# Minibinder variants against a viral OTU domain

The target is the OTU domain of the RNA replication polyprotein from Apple stem pitting virus.

Target sequence: FHSFDVEADGNCFWHSVGPLIGVDGEYLKRILHDQAKKDGVKCPRLSKQLEGNTWAEREAVAYFCSHYGIRLNVLYTREECTWIFKPHEVLKAATLICQDNHFKPCMPV

Starting binder sequence: SIIEKLVEIYGNLEEIAAYLRQETNKARREGDTERAERLKELYQRAQQSATDTLMEIIYLMKHQ

Predicted starting complex, target first:
């Protein structure tokens, strides 16, 4: 796999995963913010992660994966660990790299 | 409710994972490589369990 840089701001996760569903990363964050309210998902940590320039953490990643049916493997390079976000229905699979809390897309070489 | 119990489990798994990460780093600093690898495996299992629990919580909230 080969990683590519994205903007290093609070929205790096969204910029990394937006291409997986053909949506701009900032727009994706807004879609999910509105959808989480509509779904009645009462999780304060999720709500905070979907607002402003707050970093995406496990809750936002999990909700993204659940909503779009994406099984996401996240490679944490510093810990040398892989974590898997597997939704109930899997429609697509992808891999991200996380370096020092910065998410990057992972492309086959 | 089942959701409330799963949220409690998720929180406990997060706490366990945080503790295991600290102990892994300590073992590495002390040069105990064998212990560090064993703790890292437990850390990874705890974190994966937390993630799996979270995925179920979200599914249940969305469907009821």
């Amino acid at each position: 796999f080969h990683s590519f840089d994205v903007e290093a701001d609070g929205n790096c996760f969204w910029h990394s995963v937006g291409p997986l569903i053909g949506v701009d990363g900032e727009y994706l964050k807004r879609i999910l913010h509105d959808q989480a309210k509509k779904d009645g998902v009462k999780c304060p940590r999720l709500s905070k992660q979907l607002e402003g320039n707050t970093w995406a953490e496990r809750e936002a990643v999990a909700y993204f994966c659940s909503h779009y049916g994406i099984r996401l493997n996240v490679l944490y390079t510093r810990e040398e660990c892989t974590w898997i976000f597997k939704p109930h229905e899997v429609l697509k699979a992808a891999t991200l790299i996380c370096q020092d809390n910065h998410f990057k897309p992972c492309m086959p070489v | 409710s089942i959701i409330e119990k799963l949220v409690e489990i998720y929180g406990n798994l997060e706490e366990i994972a945080a503790y295991l990460r600290q102990e892994t780093n300590k073992a590495r600093r002390e040069g105990d490589t064998e212990r560090a690898e064993r703790l890292k495996e437990l850390y990874q299992r705890a974190q994966q369990s937390a993630t799996d629990t979270l995925m179920e919580i979200i599914y249940l909230m969305k469907h009821q």

All structures and binding outcomes here are computational predictions, not measurements.

## Variant 1

Mutating binder Gln44 to Ile, Gln47 to Leu, Ala50 to Gln and Lys62 to Asn is predicted to weaken binding greatly. In the starting design, Gln47 hydrogen-bonds to target Arg58, which a leucine side chain cannot do. The variant cannot be placed reliably on the target, so the cause remains unclear.

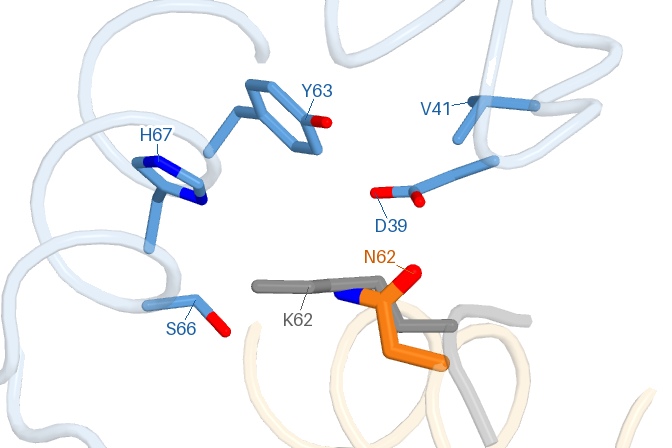
Binder Lys62 to Asn, with the old side chain gray, the new one orange, and target residues including Asp39 and Tyr63 blue. These views use one predicted model apiece and draw its polar contacts as dashes; only those that persist from model to model count as bonds in the text.

## Variant 2

Gln44 to Phe, Leu54 to Lys and Lys62 to Ile are together predicted to be severely damaging. Lys54 forms a salt bridge with target Glu59 but gives up leucine's packing against target Ala62, and binder Tyr10 loses its hydrogen bond to that glutamate. A charge may fit poorly at this packed position.

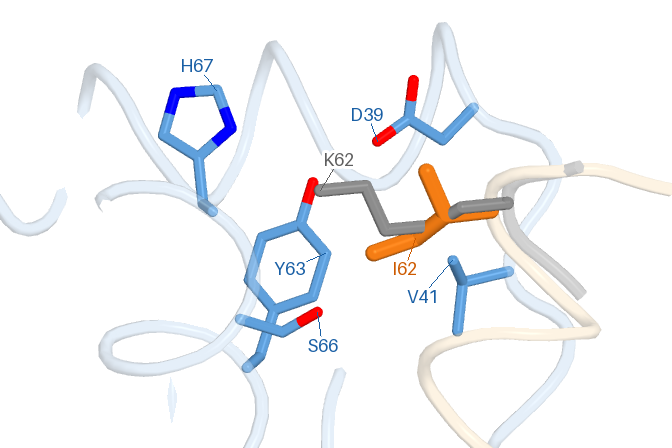
Binder Lys62 to Ile, near target Asp39 and Tyr63.

## Variant 3

Combining Gln48 to Val with Met55 to Glu is predicted to destabilize the complex. Val48 loses the hydrogen bond to the backbone of target Ile84. Glu55 hydrogen-bonds to target Ser66 and His88 but drops methionine's contacts with target Ala62, Cys65 and Lys86. The new polar bonds apparently do not repay these losses.

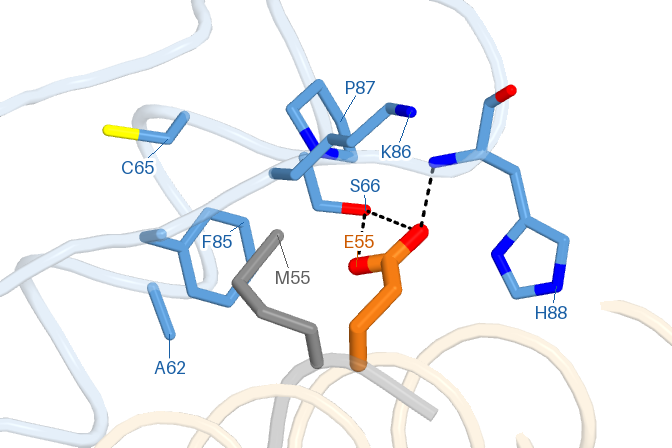
Binder Met55 to Glu, among target Ala62, Ser66, Phe85, Pro87 and His88.

## Variant 4

Glu14 to Leu, Tyr43 to Phe and Leu54 to Ile are predicted to be tolerated, without gain, and are not kept. Ile54 preserves leucine's contacts with target Arg58, Glu59 and Ala62, suggesting that either aliphatic side chain fits. Binder Glu14's salt bridges and most of Tyr43's packing disappear, perhaps offset by a new hydrogen bond from binder Thr51 to target Arg58.

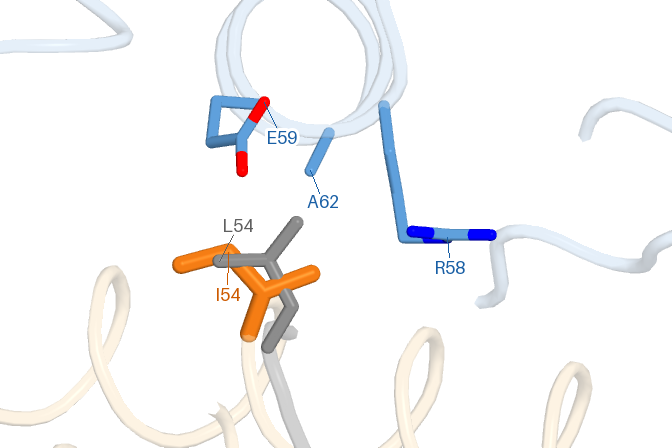
Binder Leu54 to Ile, beside target Arg58, Glu59 and Ala62.

## Variant 5

With Gln44 to Thr and Ala50 to Glu, predicted binding is essentially unchanged, and the starting design remains the parent sequence. Glu50 gains a salt bridge to target Arg58 while binder Glu14 loses its own, so one charge pair may simply replace another. Thr44 only grazes target Cys81.

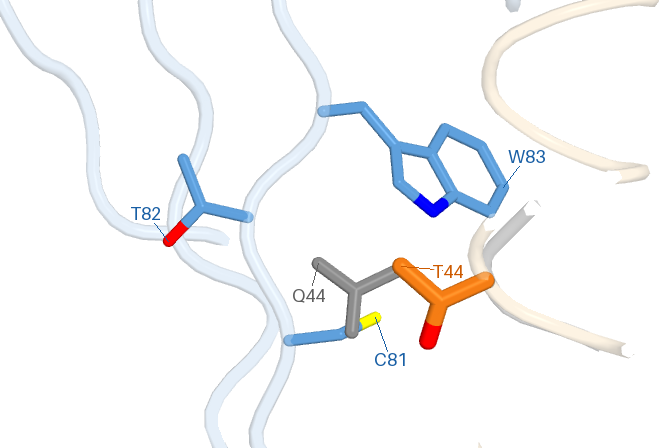
Binder Gln44 to Thr, near target Cys81, Thr82 and Trp83.

## Variant 6

Thr24 to Ile with Ala50 to Val is predicted to strengthen binding, and this variant becomes the parent sequence. Val50 rests against target Arg58, which alanine scarcely reaches, plausibly covering the hydrocarbon part of the arginine. Binder Arg28 also gains a salt bridge to target Glu80. Position 24 makes no lasting target contact before or after, although an indirect contribution is possible.

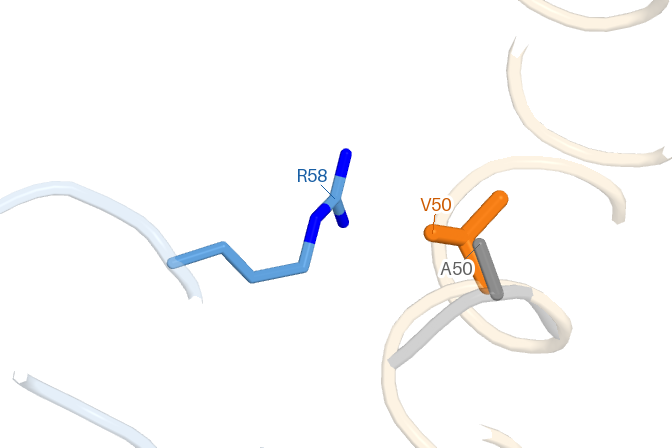
Binder Ala50 to Val, beside target Arg58.

## Variant 7

Glu14 to Trp, Met55 to Glu, Met61 to Ile and Lys62 to Val are predicted to destabilize the complex sharply. No dependable bound structure emerges to explain why. As in variant 3, a charge replaces the methionine that lies against target Ala62, Phe85 and Pro87, making that mutation a suspect.

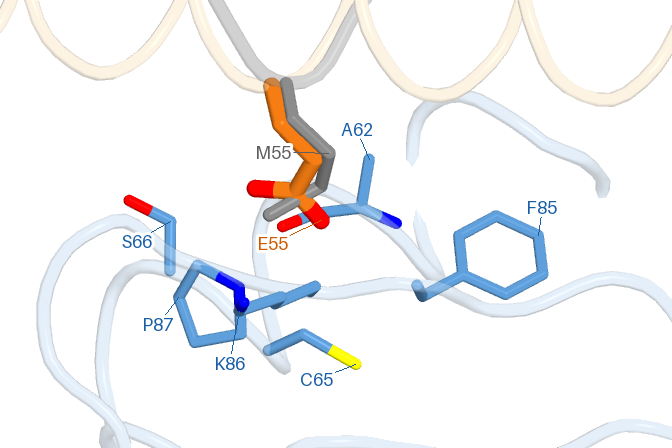
Binder Met55 to Glu, with target Ala62, Cys65, Phe85 and Pro87.

## Variant 8

The combination of Lys40 to His, Tyr43 to Phe, Gln48 to Ser and Met61 to Glu is predicted to weaken binding. His40 and Glu61 hydrogen-bond to the target backbone, but salt bridges to target Glu80 are lost. Phe43 and Ser48 also lose contact with target Cys81 and Ile84, respectively, suggesting a looser hold on that strand.

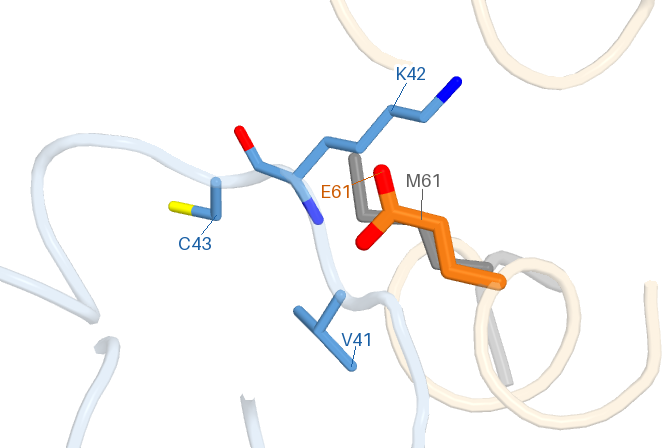
Binder Met61 to Glu, near target Val41, Lys42 and Cys43.

## Variant 9

Changing Tyr10 to Asp and Tyr43 to Leu is predicted to be damaging. Asp10 trades tyrosine's hydrogen bond to target Glu59 for a salt bridge to target Arg58. Leu43 shifts from target Cys81 to Glu79 and Trp83. Either exchange could carry the cost.

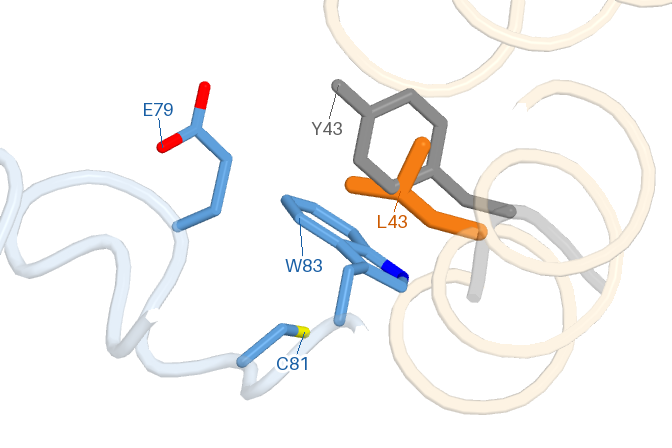
Binder Tyr43 to Leu, beside target Glu79, Cys81 and Trp83.

## Variant 10

Tyr10 to Asn and Lys62 to Ser are jointly predicted to weaken binding. Both replacements seem too short to keep the old contacts. Asn10 no longer reaches target Glu59, and Ser62 loses the hydrogen bond to target Ser66 and most contact with target Asp39.

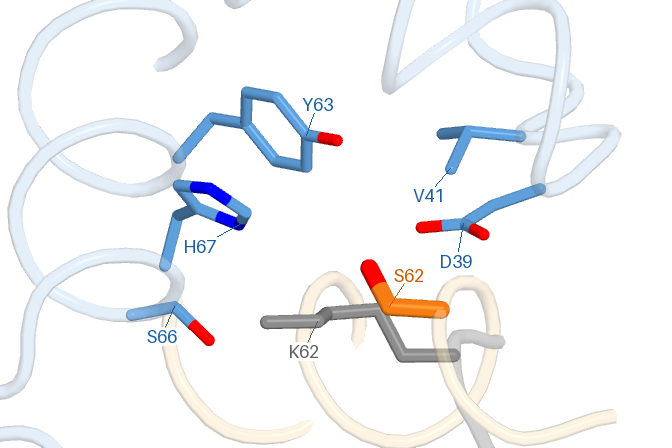
Binder Lys62 to Ser, near target Asp39, Tyr63 and Ser66.

## Variant 11

Asn25 to Asp, Lys40 to Leu and Tyr43 to His are predicted to be slightly advantageous, and all enter the parent sequence. The contacts do not explain this gain. Leu40 loses the salt bridge to target Glu80, His43 only brushes target Glu79 and Cys81, and position 25 has no persistent target partner.

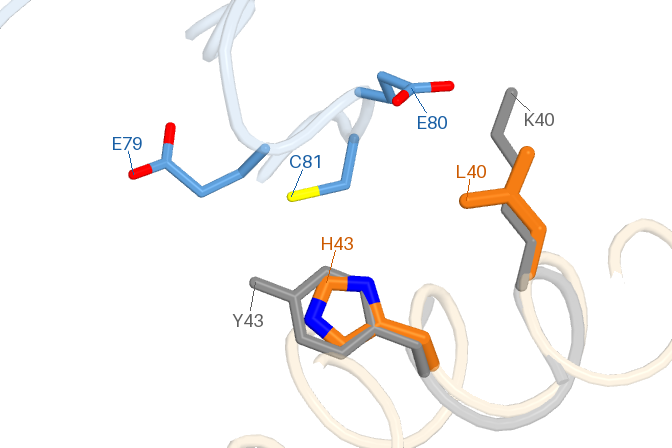
Binder Tyr43 to His and Lys40 to Leu, beside target Glu79, Glu80 and Cys81.

## Variant 12

Pairing Glu14 to Asp with Ile58 to Phe is predicted to destabilize the complex. The salt bridge from position 14 moves from target Arg45 to Arg58. Phe58 retains contact with target Ala62 and Tyr63 and adds target Val41, Leu46 and Glu59. Broader contact does not ensure improvement: the ring may crowd the site, or the switched salt bridge may be less useful.

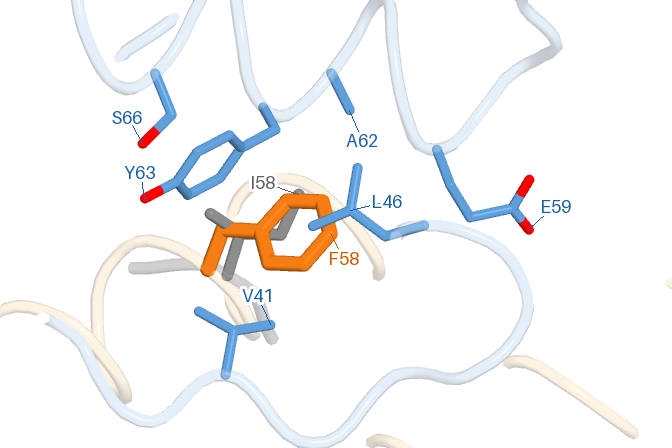
Binder Ile58 to Phe, among target Val41, Leu46, Glu59, Ala62 and Tyr63.

## Variant 13

Together, Arg21 to Lys, Gln47 to Asp and Gln48 to Trp are predicted to be damaging. Lys21 loses arginine's bonds to target Glu79 and Glu80. Asp47 forms a salt bridge with target Arg58, which loses its hydrogen bonds to binder Gln47 and Thr51. Trp48 bonds to the target backbone at Thr82 instead of Ile84. The parent sequence's polar network may have better geometry.

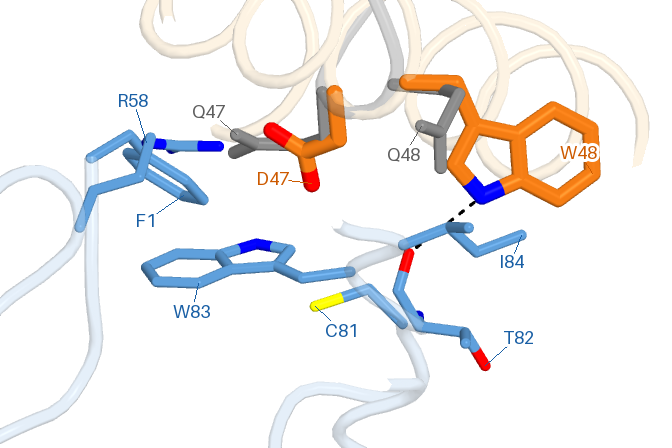
Binder Gln47 to Asp and Gln48 to Trp, near target Arg58, Thr82, Trp83 and Ile84.

## Variant 14

Asn12 to Lys, His43 to Tyr, Gln44 to Arg and Ala46 to Val are predicted to stabilize the complex and are carried forward. The restored Tyr43 lies against target Glu79 and Cys81. Arg44 hydrogen-bonds to the target backbone at Glu80 instead of Thr82, and its charge may suit this acidic stretch. Lys12 and Val46 lack lasting target contacts but could affect the binder's helices.

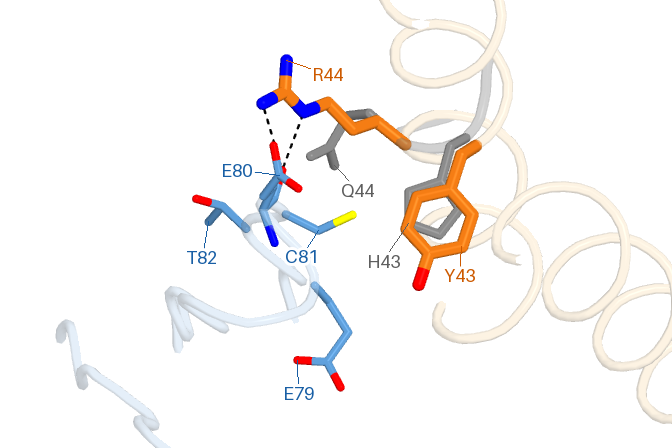
Binder Gln44 to Arg and His43 to Tyr, along target Glu79, Glu80, Cys81 and Thr82.

## Variant 15

Ile16 to Thr, Arg44 to Gln and Lys62 to Ile are predicted to be neutral, leaving the parent sequence in place. Gln44 keeps arginine's contacts with target Glu80 and Cys81, suggesting that the charge is dispensable. Ile62 meets target Asp39 and Tyr63, so it is unlikely to explain variant 2 alone. Position 16 stays out of the interface.

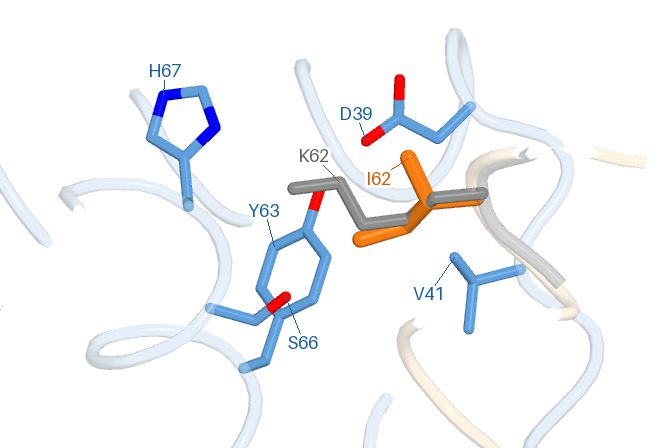
Binder Lys62 to Ile, with target Asp39, Val41 and Tyr63.

## Final design and interface preferences

Variant 14 is the best design overall and is predicted to bind far better than the starting design. It carries Asn12 to Lys, Thr24 to Ile, Asn25 to Asp, Lys40 to Leu, Gln44 to Arg, Ala46 to Val and Ala50 to Val.

Final binder sequence: SIIEKLVEIYGKLEEIAAYLRQEIDKARREGDTERAERLLELYRRVQQSVTDTLMEIIYLMKHQ

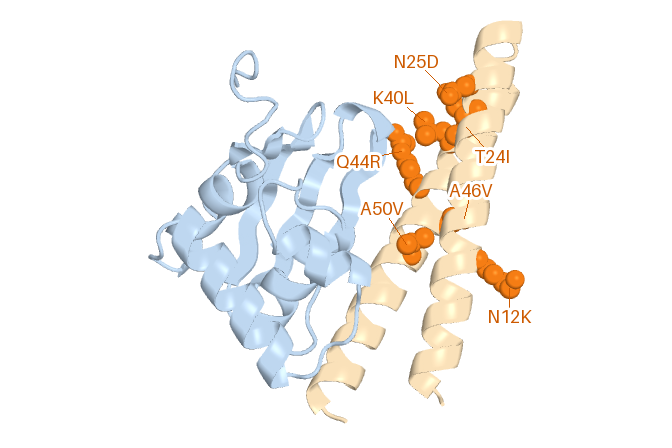
The final complex, with the target pale blue, the binder pale orange and side chains that differ from the start as orange spheres.

The predictions favor a nonpolar face on the binder's second helix: Val50 against target Arg58, leucine or isoleucine at position 54, Met55 between target Ala62 and Phe85, and Ile58 against target Tyr63. Around it, they favor hydrogen bonds from binder Tyr10 to target Glu59, from binder Gln47 and Thr51 to target Arg58, and from binder Gln48 to the backbone of target Ile84. Target Glu79 to Cys81 is met by binder Arg21, Arg28, Tyr43 and either arginine or glutamine at position 44.

The predictions argue against lysine at binder position 54, glutamate at 55, phenylalanine at 58, short polar residues at 10 and the replacements tried for Gln48. Because every variant combines mutations, each of these preferences remains an inference.